Scientist: The target is COX assembly mitochondrial protein from Mesangiospermae: MCAEIIEEFQKCHLDHPIAKFFGECTELKIKLDRCFRQEKAVKRKANFEQSKKLKERLLAMRKETAETES

The starting antibody Fv, numbered sequentially along its heavy chain (HC) and light chain (LC), is: VH: QVQLQESGPGLVKPSETLSVTCTVSGGSDDFFSQYYGWIRQPPGKGLEWIGSIYMAVITDYNPSLKSRVTISVDTSKNQFSLKLSSVTAADTAVYYCARLTVKYDDDDKKDVALAYGHWGQGTLVTVSS VL: DIQMTQSPSTLSASVGDSVTITCRASQSVDNALAWYQQKPGKAPKLLIYKASILQSGVPSRFSGSGSGTEFTLTISSLQPDDFATYYCQQNYDFPLTFGQGTKLEIK

Backbone model:
Amino acid sequence: MCAEIIEEFQKCHLDHPIAKFFGECTELKIKLDRCFRQEKAVKRKANFEQSKKLKERLLAMRKETAETES
Amino acid sequence: QVQLQESGPGLVKPSETLSVTCTVSGGSDDFFSQYYGWIRQPPGKGLEWIGSIYMAVITDYNPSLKSRVTISVDTSKNQFSLKLSSVTAADTAVYYCARLTVKYDDDDKKDVALAYGHWGQGTLVTVSS
Amino acid sequence: DIQMTQSPSTLSASVGDSVTITCRASQSVDNALAWYQQKPGKAPKLLIYKASILQSGVPSRFSGSGSGTEFTLTISSLQPDDFATYYCQQNYDFPLTFGQGTKLEIK
Repeated sequence: MCAEIIEEFQKCHLDHPIAKFFGECTELKIKLDRCFRQEKAVKRKANFEQSKKLKERLLAMRKETAETES
Repeated sequence: QVQLQESGPGLVKPSETLSVTCTVSGGSDDFFSQYYGWIRQPPGKGLEWIGSIYMAVITDYNPSLKSRVTISVDTSKNQFSLKLSSVTAADTAVYYCARLTVKYDDDDKKDVALAYGHWGQGTLVTVSS
Repeated sequence: DIQMTQSPSTLSASVGDSVTITCRASQSVDNALAWYQQKPGKAPKLLIYKASILQSGVPSRFSGSGSGTEFTLTISSLQPDDFATYYCQQNYDFPLTFGQGTKLEIK
């Protein structure tokens, strides 16, 4: 998802010492930070939906077990 | 109010791999957008920078250790880890994790690295048979 | 590699004295210089960054100056809490390097 931005940022780091790296690579850092935040939001949504589906399956299994045993 | 805490085995046999994990808590949701580092201090001696990881993707290592050191991150657990292979008694030290403060400088219109403003308490790792 | 050399290695002083610790870089680090205080069994504590800027919560009796290759940490009116080891550190270029430390002892 962020692979091309990561590669560009890494190349920028190699071309500059630490003091200049932060200054010369600031635009790439901002772009990468935005990409990471977008990726994290997608993961949170996917994990929430998966957890919601798991809870629904567990509730359905408990209901089926109770109805069968009574 | 960011807090860092080191964890790992306190005793490692010679020739094996030393492993320490830093857990970061109390901060915002921007864990992997930060500049973290490892620093060690042999008993009674000075501080030695081991390496760092920035934005989860930039690693830099001390050339004296580069062939033996790896820093990695687990963003799902807010953790970053140090592995140092082929250890000897010379690697006995207190191992610190720390976060380098980076601040936007309005005068220069760019980020500037400042200093290690947040440190863990350190963990002693002893290399002994 | 940028070598950082502190002097003196050990400094004896009394409460109320003013002391100066010097840090010399083997090449210019501009103002990318920090000072740390460390007490036995504790992690280093940041005192000063960017050569002269006092970290939040650090007493004003601590001050830093210098640029390029020569830097000083001055502690005026020493308090009992100030007897510790002090380190300088450059963050201008990799590898990041520390001075060897200056132990400030009570006379």

Colleague: Every structure and binding outcome here is a prediction, with no measurement behind it.

Scientist: The first round pairs HC I58A with LC F94G. Is that variant worth pursuing for binding?

Colleague: Not for binding, which is predicted to stay about the same. HC A58 still rests against target F9, Q10 and H13, while LC G94 only grazes target I18, where the phenylalanine sat. HC D60 loses its hydrogen bond to target H13, and HC D30 gains a salt bridge to target R37, so the changes may offset each other. The starting design remains the parent sequence.

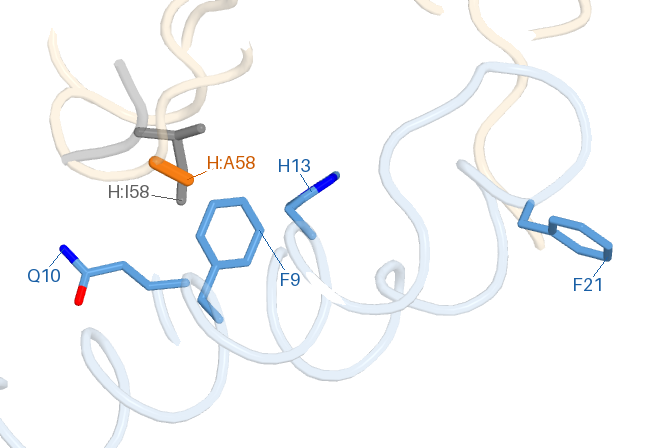
HC I58A beside target F9, Q10, H13 and F21, with the old side chain gray, the new one orange and target residues blue. Throughout, dashed lines are the polar contacts of just the one model drawn; the description keeps to bonds found in a majority of the models.

Scientist: Are HC D30E, HC M55N and LC F94L together an upgrade over the parent sequence?

Colleague: Yes, a large predicted upgrade, and all three carry forward. The longer HC E30 forms a salt bridge with target R37, where aspartate had no steady contact. HC N55 keeps methionine's packing against target F9 and L32 but hydrogen-bonds to K29 and D33, so an amide seems to suit this border between greasy and charged surface. LC L94 still meets target I18. No single replacement can take the credit.

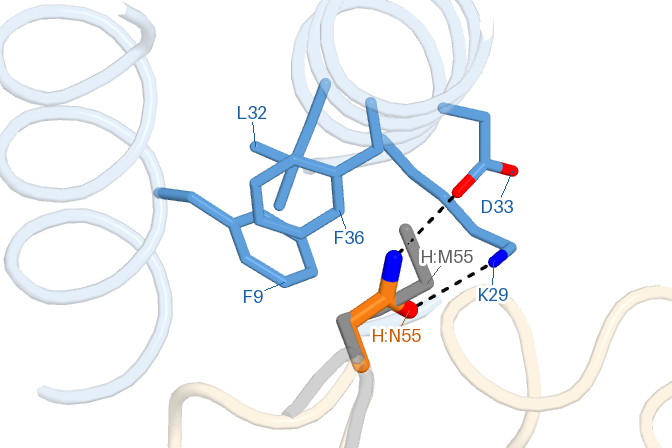
HC M55N among target F9, K29, L32, D33 and F36.

Scientist: What's the verdict on HC L114P?

Colleague: Favourable: predicted binding improves, and it joins the parent sequence. The leucine, in CDR-H3, had no consistent contact, whereas proline lies against target F22. HC Y54 also picks up target H13. Proline rings pack well on aromatic faces, and this one may also stiffen the loop.

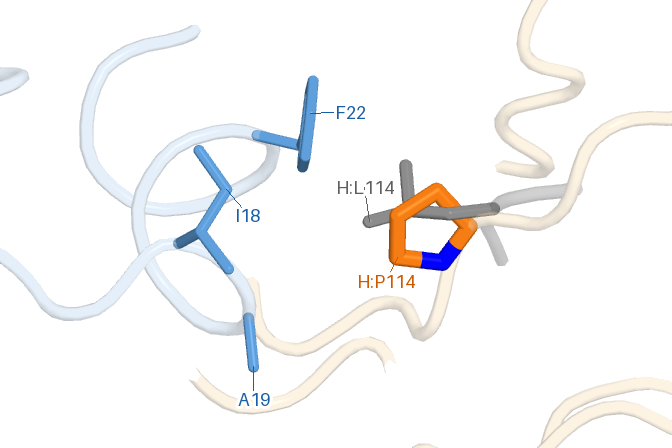
HC L114P near target I18, A19 and F22.

Scientist: Does LC L96W strengthen or weaken the complex?

Colleague: It weakens the modelled complex greatly. The leucine, in CDR-L3, brushed target I18, but tryptophan finds no steady partner. HC I58, Y104 and K110 also lose their packing against target F21, T26 and G23, respectively. Perhaps the large ring, in these surroundings, shifts the interface. The parent sequence stays.

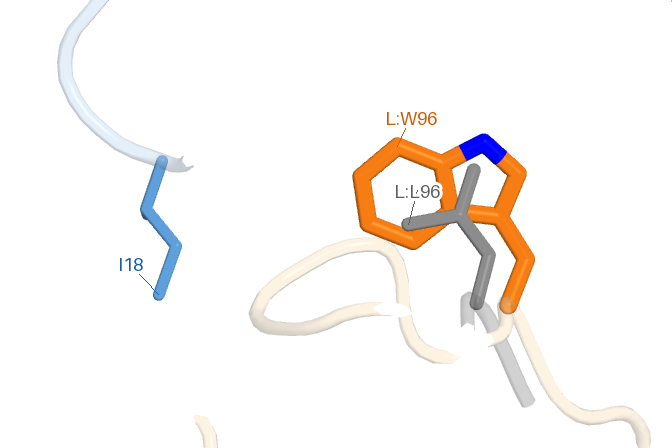
LC L96W with target I18.

Scientist: Does HC D60Y compromise recognition of the target?

Colleague: Yes, predicted recognition suffers badly, so it is dropped. The aspartate, in CDR-H2, hydrogen-bonded to target H13, which tyrosine hardly reaches. HC Y54 also comes away from target I18 and F21, and HC I58 from F21. The first round lost that hydrogen bond at no net cost, so the disturbed packing probably matters too.

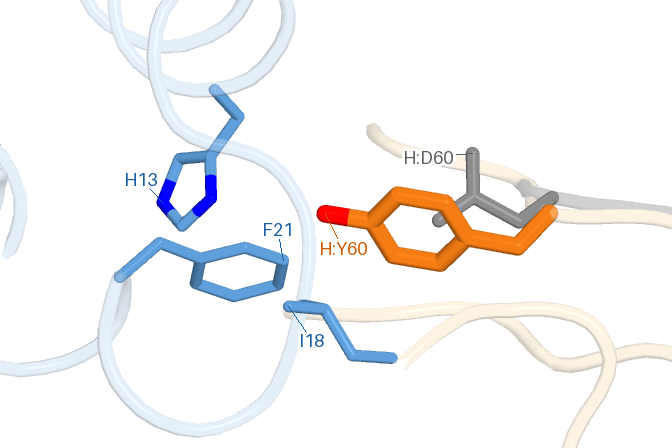
HC D60Y beside target H13, I18 and F21.

Scientist: Is a variant with HC V57F and HC K110N worth pursuing?

Colleague: No, it is predicted to bind worse. HC V57 nestled against target I6, F9 and F36, with a backbone hydrogen bond to Q10. Phenylalanine holds none of these, which suggests it is too large. HC N110 only skims target G23 and E24, where lysine packed. Either replacement could be responsible.

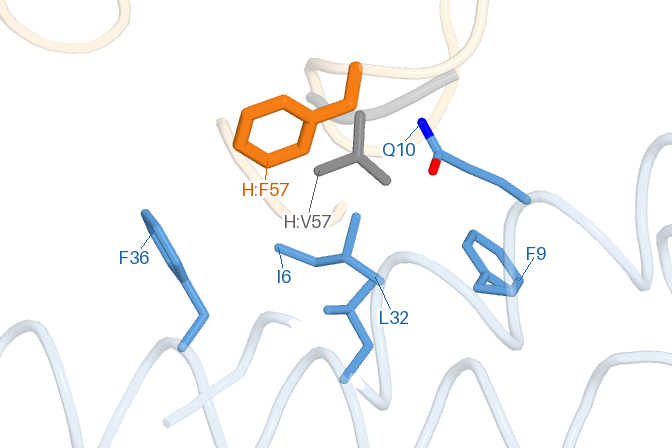
HC V57F with target I6, F9, Q10, L32 and F36.

Scientist: Is HC Y35E plus HC K110Y an upgrade?

Colleague: No, a steep predicted downgrade. In the parent sequence, HC Y35 lies against target F22 and K29, and HC K110 against target G23 and E24. The variant cannot be placed on the target with confidence, so there are no new contacts to explain the result.

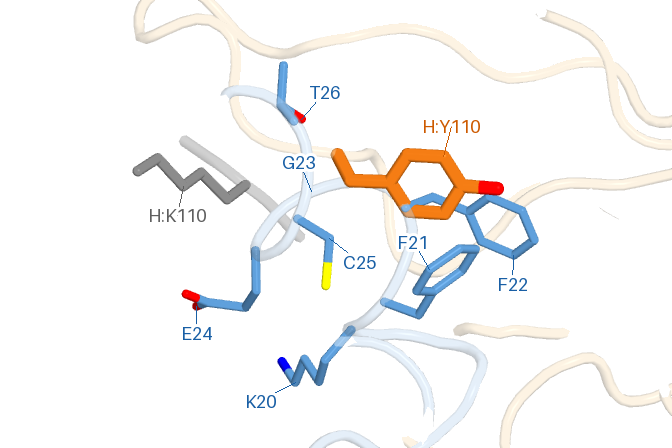
HC K110Y, laid onto the parent sequence's pose, beside target residues K20 through T26.

Scientist: What's the verdict on HC F32R, V57L and D111W together?

Colleague: Unfavourable, with weaker predicted binding. HC R32 keeps target F36 and forms a salt bridge with E39, but gives up D33 and R37. HC L57 retains only target I6, losing F9, F36 and the bond to Q10. HC W111 gains packing and a backbone hydrogen bond at target T26, where aspartate merely grazed G23. The losses apparently outweigh the gains, and none is kept.

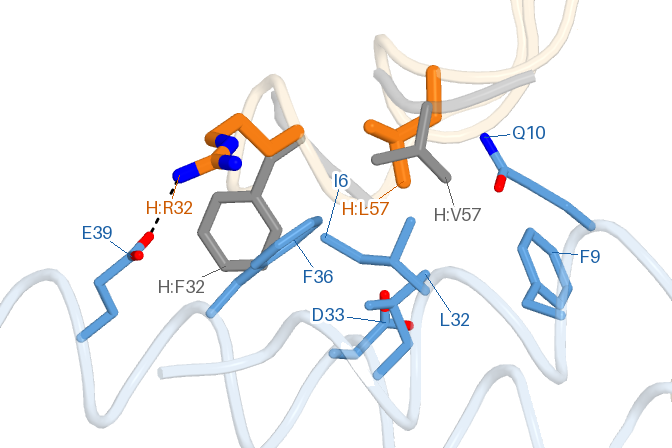
HC V57L and F32R with target I6, F9, Q10, D33, F36 and E39.

Scientist: Do HC I58S and HC D60H strengthen or weaken the complex?

Colleague: They weaken it sharply in the prediction. HC I58 covered target F9, Q10, H13 and F21, while serine reaches only F9. HC H60 touches target H13 without aspartate's hydrogen bond, and HC P114 loses target F22. Poorer fit around H13 is a plausible cause, though the two effects can't be separated.

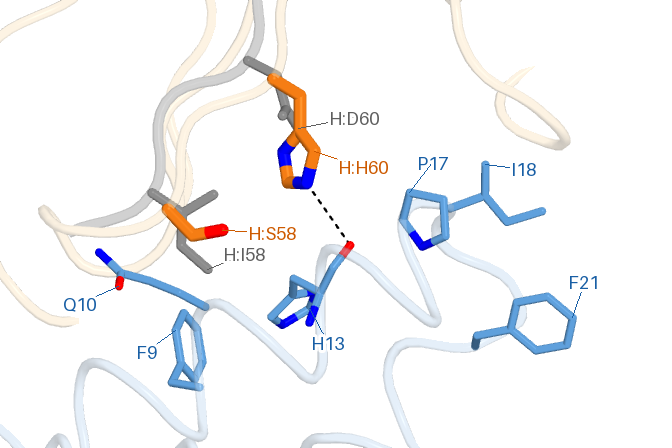
HC I58S and D60H near target F9, Q10, H13 and F21.

Scientist: Do HC Y35L, HC V102E and LC Y92N compromise recognition?

Colleague: Yes, recognition is computed to decline. HC L35 keeps target F22 but trades K29 for I18. LC N92 moves its backbone hydrogen bond from target A19 to K20. HC E102 loses valine's contact with target F22, HC P114 also leaves that ring, and HC Y54 and I58 leave target F21. Uncovering these aromatics probably hurts, and the parent sequence stands.

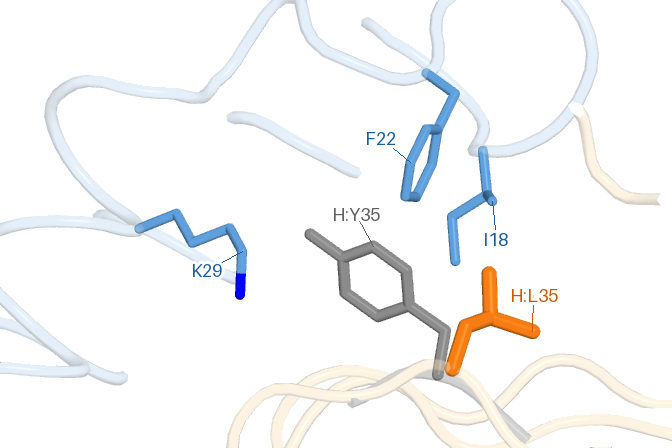
HC Y35L with target I18, F22 and K29.

Scientist: This round combines LC N91L with LC L96W. Is it worth pursuing?

Colleague: Yes, it is predicted to bind better, and both carry forward. LC W96 now settles against target I18 and F22, where leucine only brushed I18. LC L91 gives up asparagine's faint touch on target I18 and A19, and LC Y92 loses its backbone bond to A19. Since tryptophan alone did badly in the same parent sequence, LC L91 seems to help indirectly, perhaps by letting the ring seat differently.

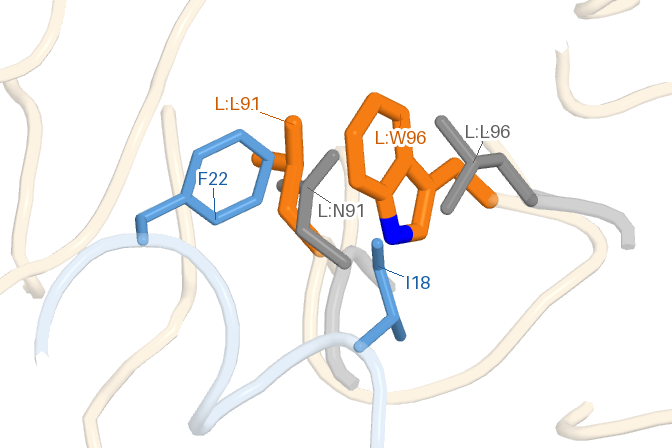
LC L96W and N91L with target I18 and F22.

Scientist: Are HC S33L, Y104N and K110I an upgrade over that new parent sequence?

Colleague: No, a predicted downgrade. HC L33 keeps the backbone bond to target K29 and adds packing on D33, F36 and R37. But HC N104 loses tyrosine's hydrogen bond to the target F22 backbone and its contact with T26, and HC I110 cannot form lysine's salt bridge to target E24. HC Y54 also leaves target H13, I18 and F21. The added greasy contact seems insufficient compensation.

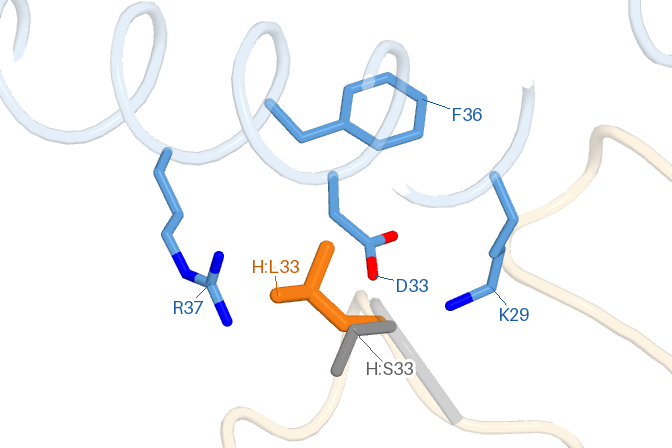
HC S33L beside target K29, D33, F36 and R37.

Scientist: What's the verdict on HC I58W?

Colleague: Very unfavourable, with much weaker binding expected. Tryptophan keeps target Q10 and H13, reaches L14 and even hydrogen-bonds to H13, but it abandons F9 and F21. It is probably too bulky to sit where isoleucine does.

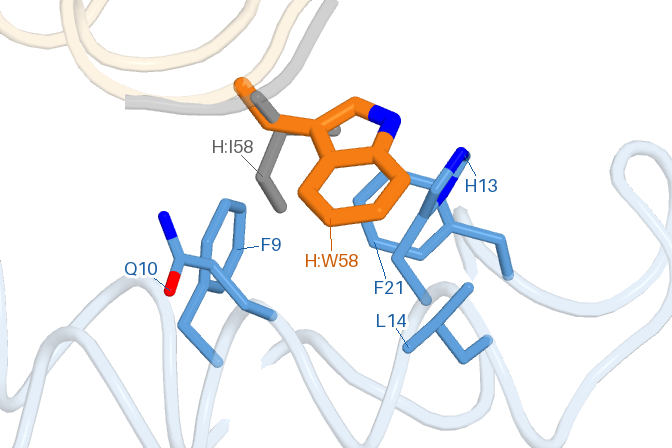
HC I58W among target F9, Q10, H13, L14 and F21.

Scientist: Does HC I58V strengthen or weaken the complex?

Colleague: Neither, to any clear degree in the prediction, so isoleucine stays. Valine loses target F21 but holds F9, Q10 and H13, as alanine did earlier, and HC E30 gains packing on target R37. This position's contact with F21 therefore looks dispensable.

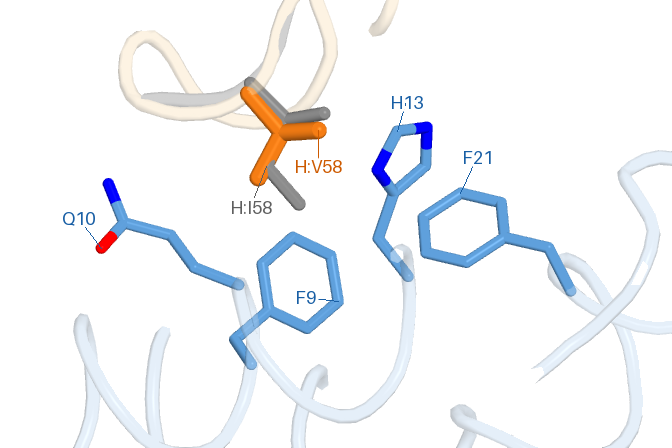
HC I58V with target F9, Q10, H13 and F21.

Scientist: Do HC Y35W, D60L and V112Y compromise recognition?

Colleague: Yes, severely, as modelled. HC Y112 adds target G23 to valine's contact with F22, but HC W35 loses target K29, and HC L60 cannot hydrogen-bond to target H13 as aspartate did. HC Y54 shifts from target H13, I18 and F21 to F9. That echoes HC D60Y, though any of the three may contribute.

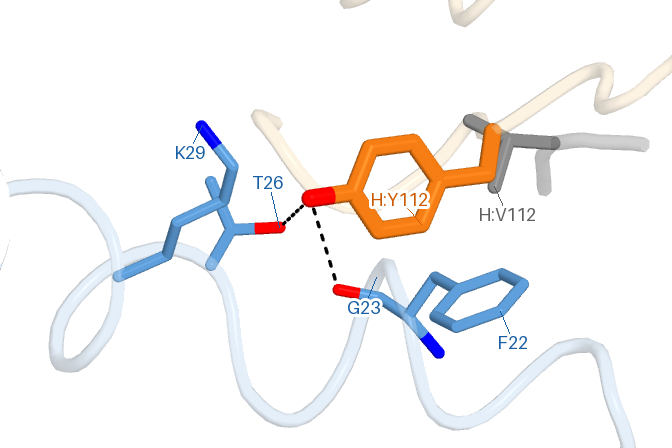
HC V112Y near target F22, G23, T26 and K29.

Scientist: Is the variant with HC Y54R, HC I58T and LC D93G worth pursuing?

Colleague: No, it is predicted to bind far worse. HC Y54 spanned target H13, I18, F21 and F22, HC I58 sat alongside, and LC D93 scarcely met target I18. The variant has no reliable pose, so contacts can't settle the cause, though a charge on that largely hydrophobic patch could be costly.

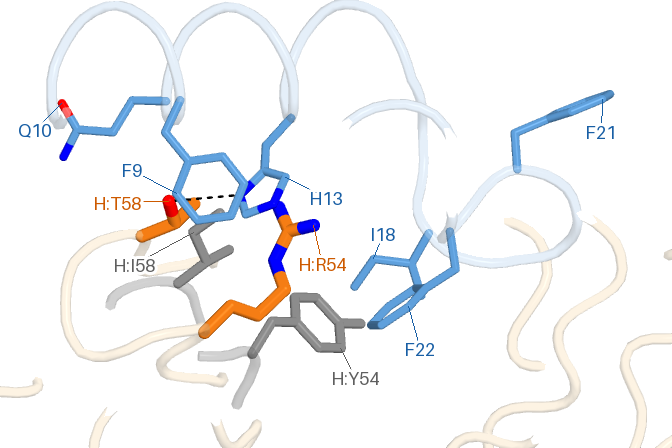
HC Y54R and I58T with target F9, Q10, H13, I18, F21 and F22.

Scientist: Which design comes out best overall?

Colleague: The one carrying HC D30E, M55N and L114P with LC N91L, F94L and L96W. Its predicted binding is far better than the starting design's, and its interface is modelled with confidence: VH: QVQLQESGPGLVKPSETLSVTCTVSGGSDEFFSQYYGWIRQPPGKGLEWIGSIYNAVITDYNPSLKSRVTISVDTSKNQFSLKLSSVTAADTAVYYCARLTVKYDDDDKKDVAPAYGHWGQGTLVTVSS VL: DIQMTQSPSTLSASVGDSVTITCRASQSVDNALAWYQQKPGKAPKLLIYKASILQSGVPSRFSGSGSGTEFTLTISSLQPDDFATYYCQQLYDLPWTFGQGTKLEIK

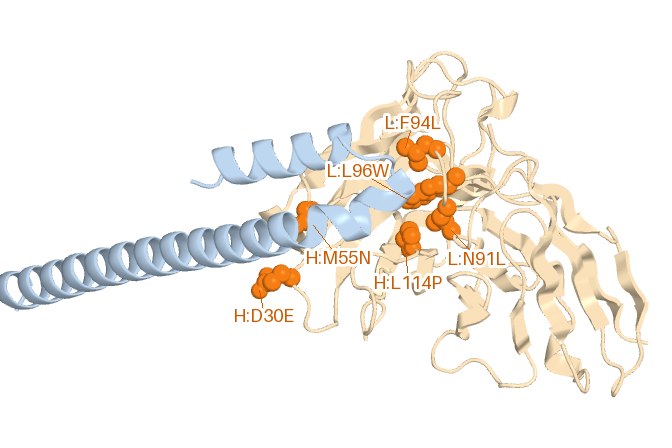
The whole final complex, with the target pale blue, the binder pale orange and side chains that differ from the start as orange spheres.

Scientist: So what does this target want from a binder?

Colleague: The predictions favour aromatic and aliphatic cover over target I18, F21 and F22. HC Y54 spans that patch, LC L94 and W96 meet I18, and LC W96 joins HC Y35, L100, V102, V112 and P114 around F22. The tryptophan is favoured only alongside LC L91. Near target F9, modest aliphatic side chains fare best: valine at HC 57, and isoleucine or valine at HC 58.

Around that core, the favoured design has matched polar partners: HC N55 for target K29 and D33, HC D60 for target H13, HC Y104 for the target F22 backbone, and HC K110 for target E24. HC E30 pairs with target K40 in the final model.

The predictions argue against large rings at HC 57, 58 and 60 and, less certainly because those replacements came in groups, against charges at HC 35, 54 and 102. They also suggest that a new contact at the rim seldom pays when packing on the central hydrophobic residues is lost.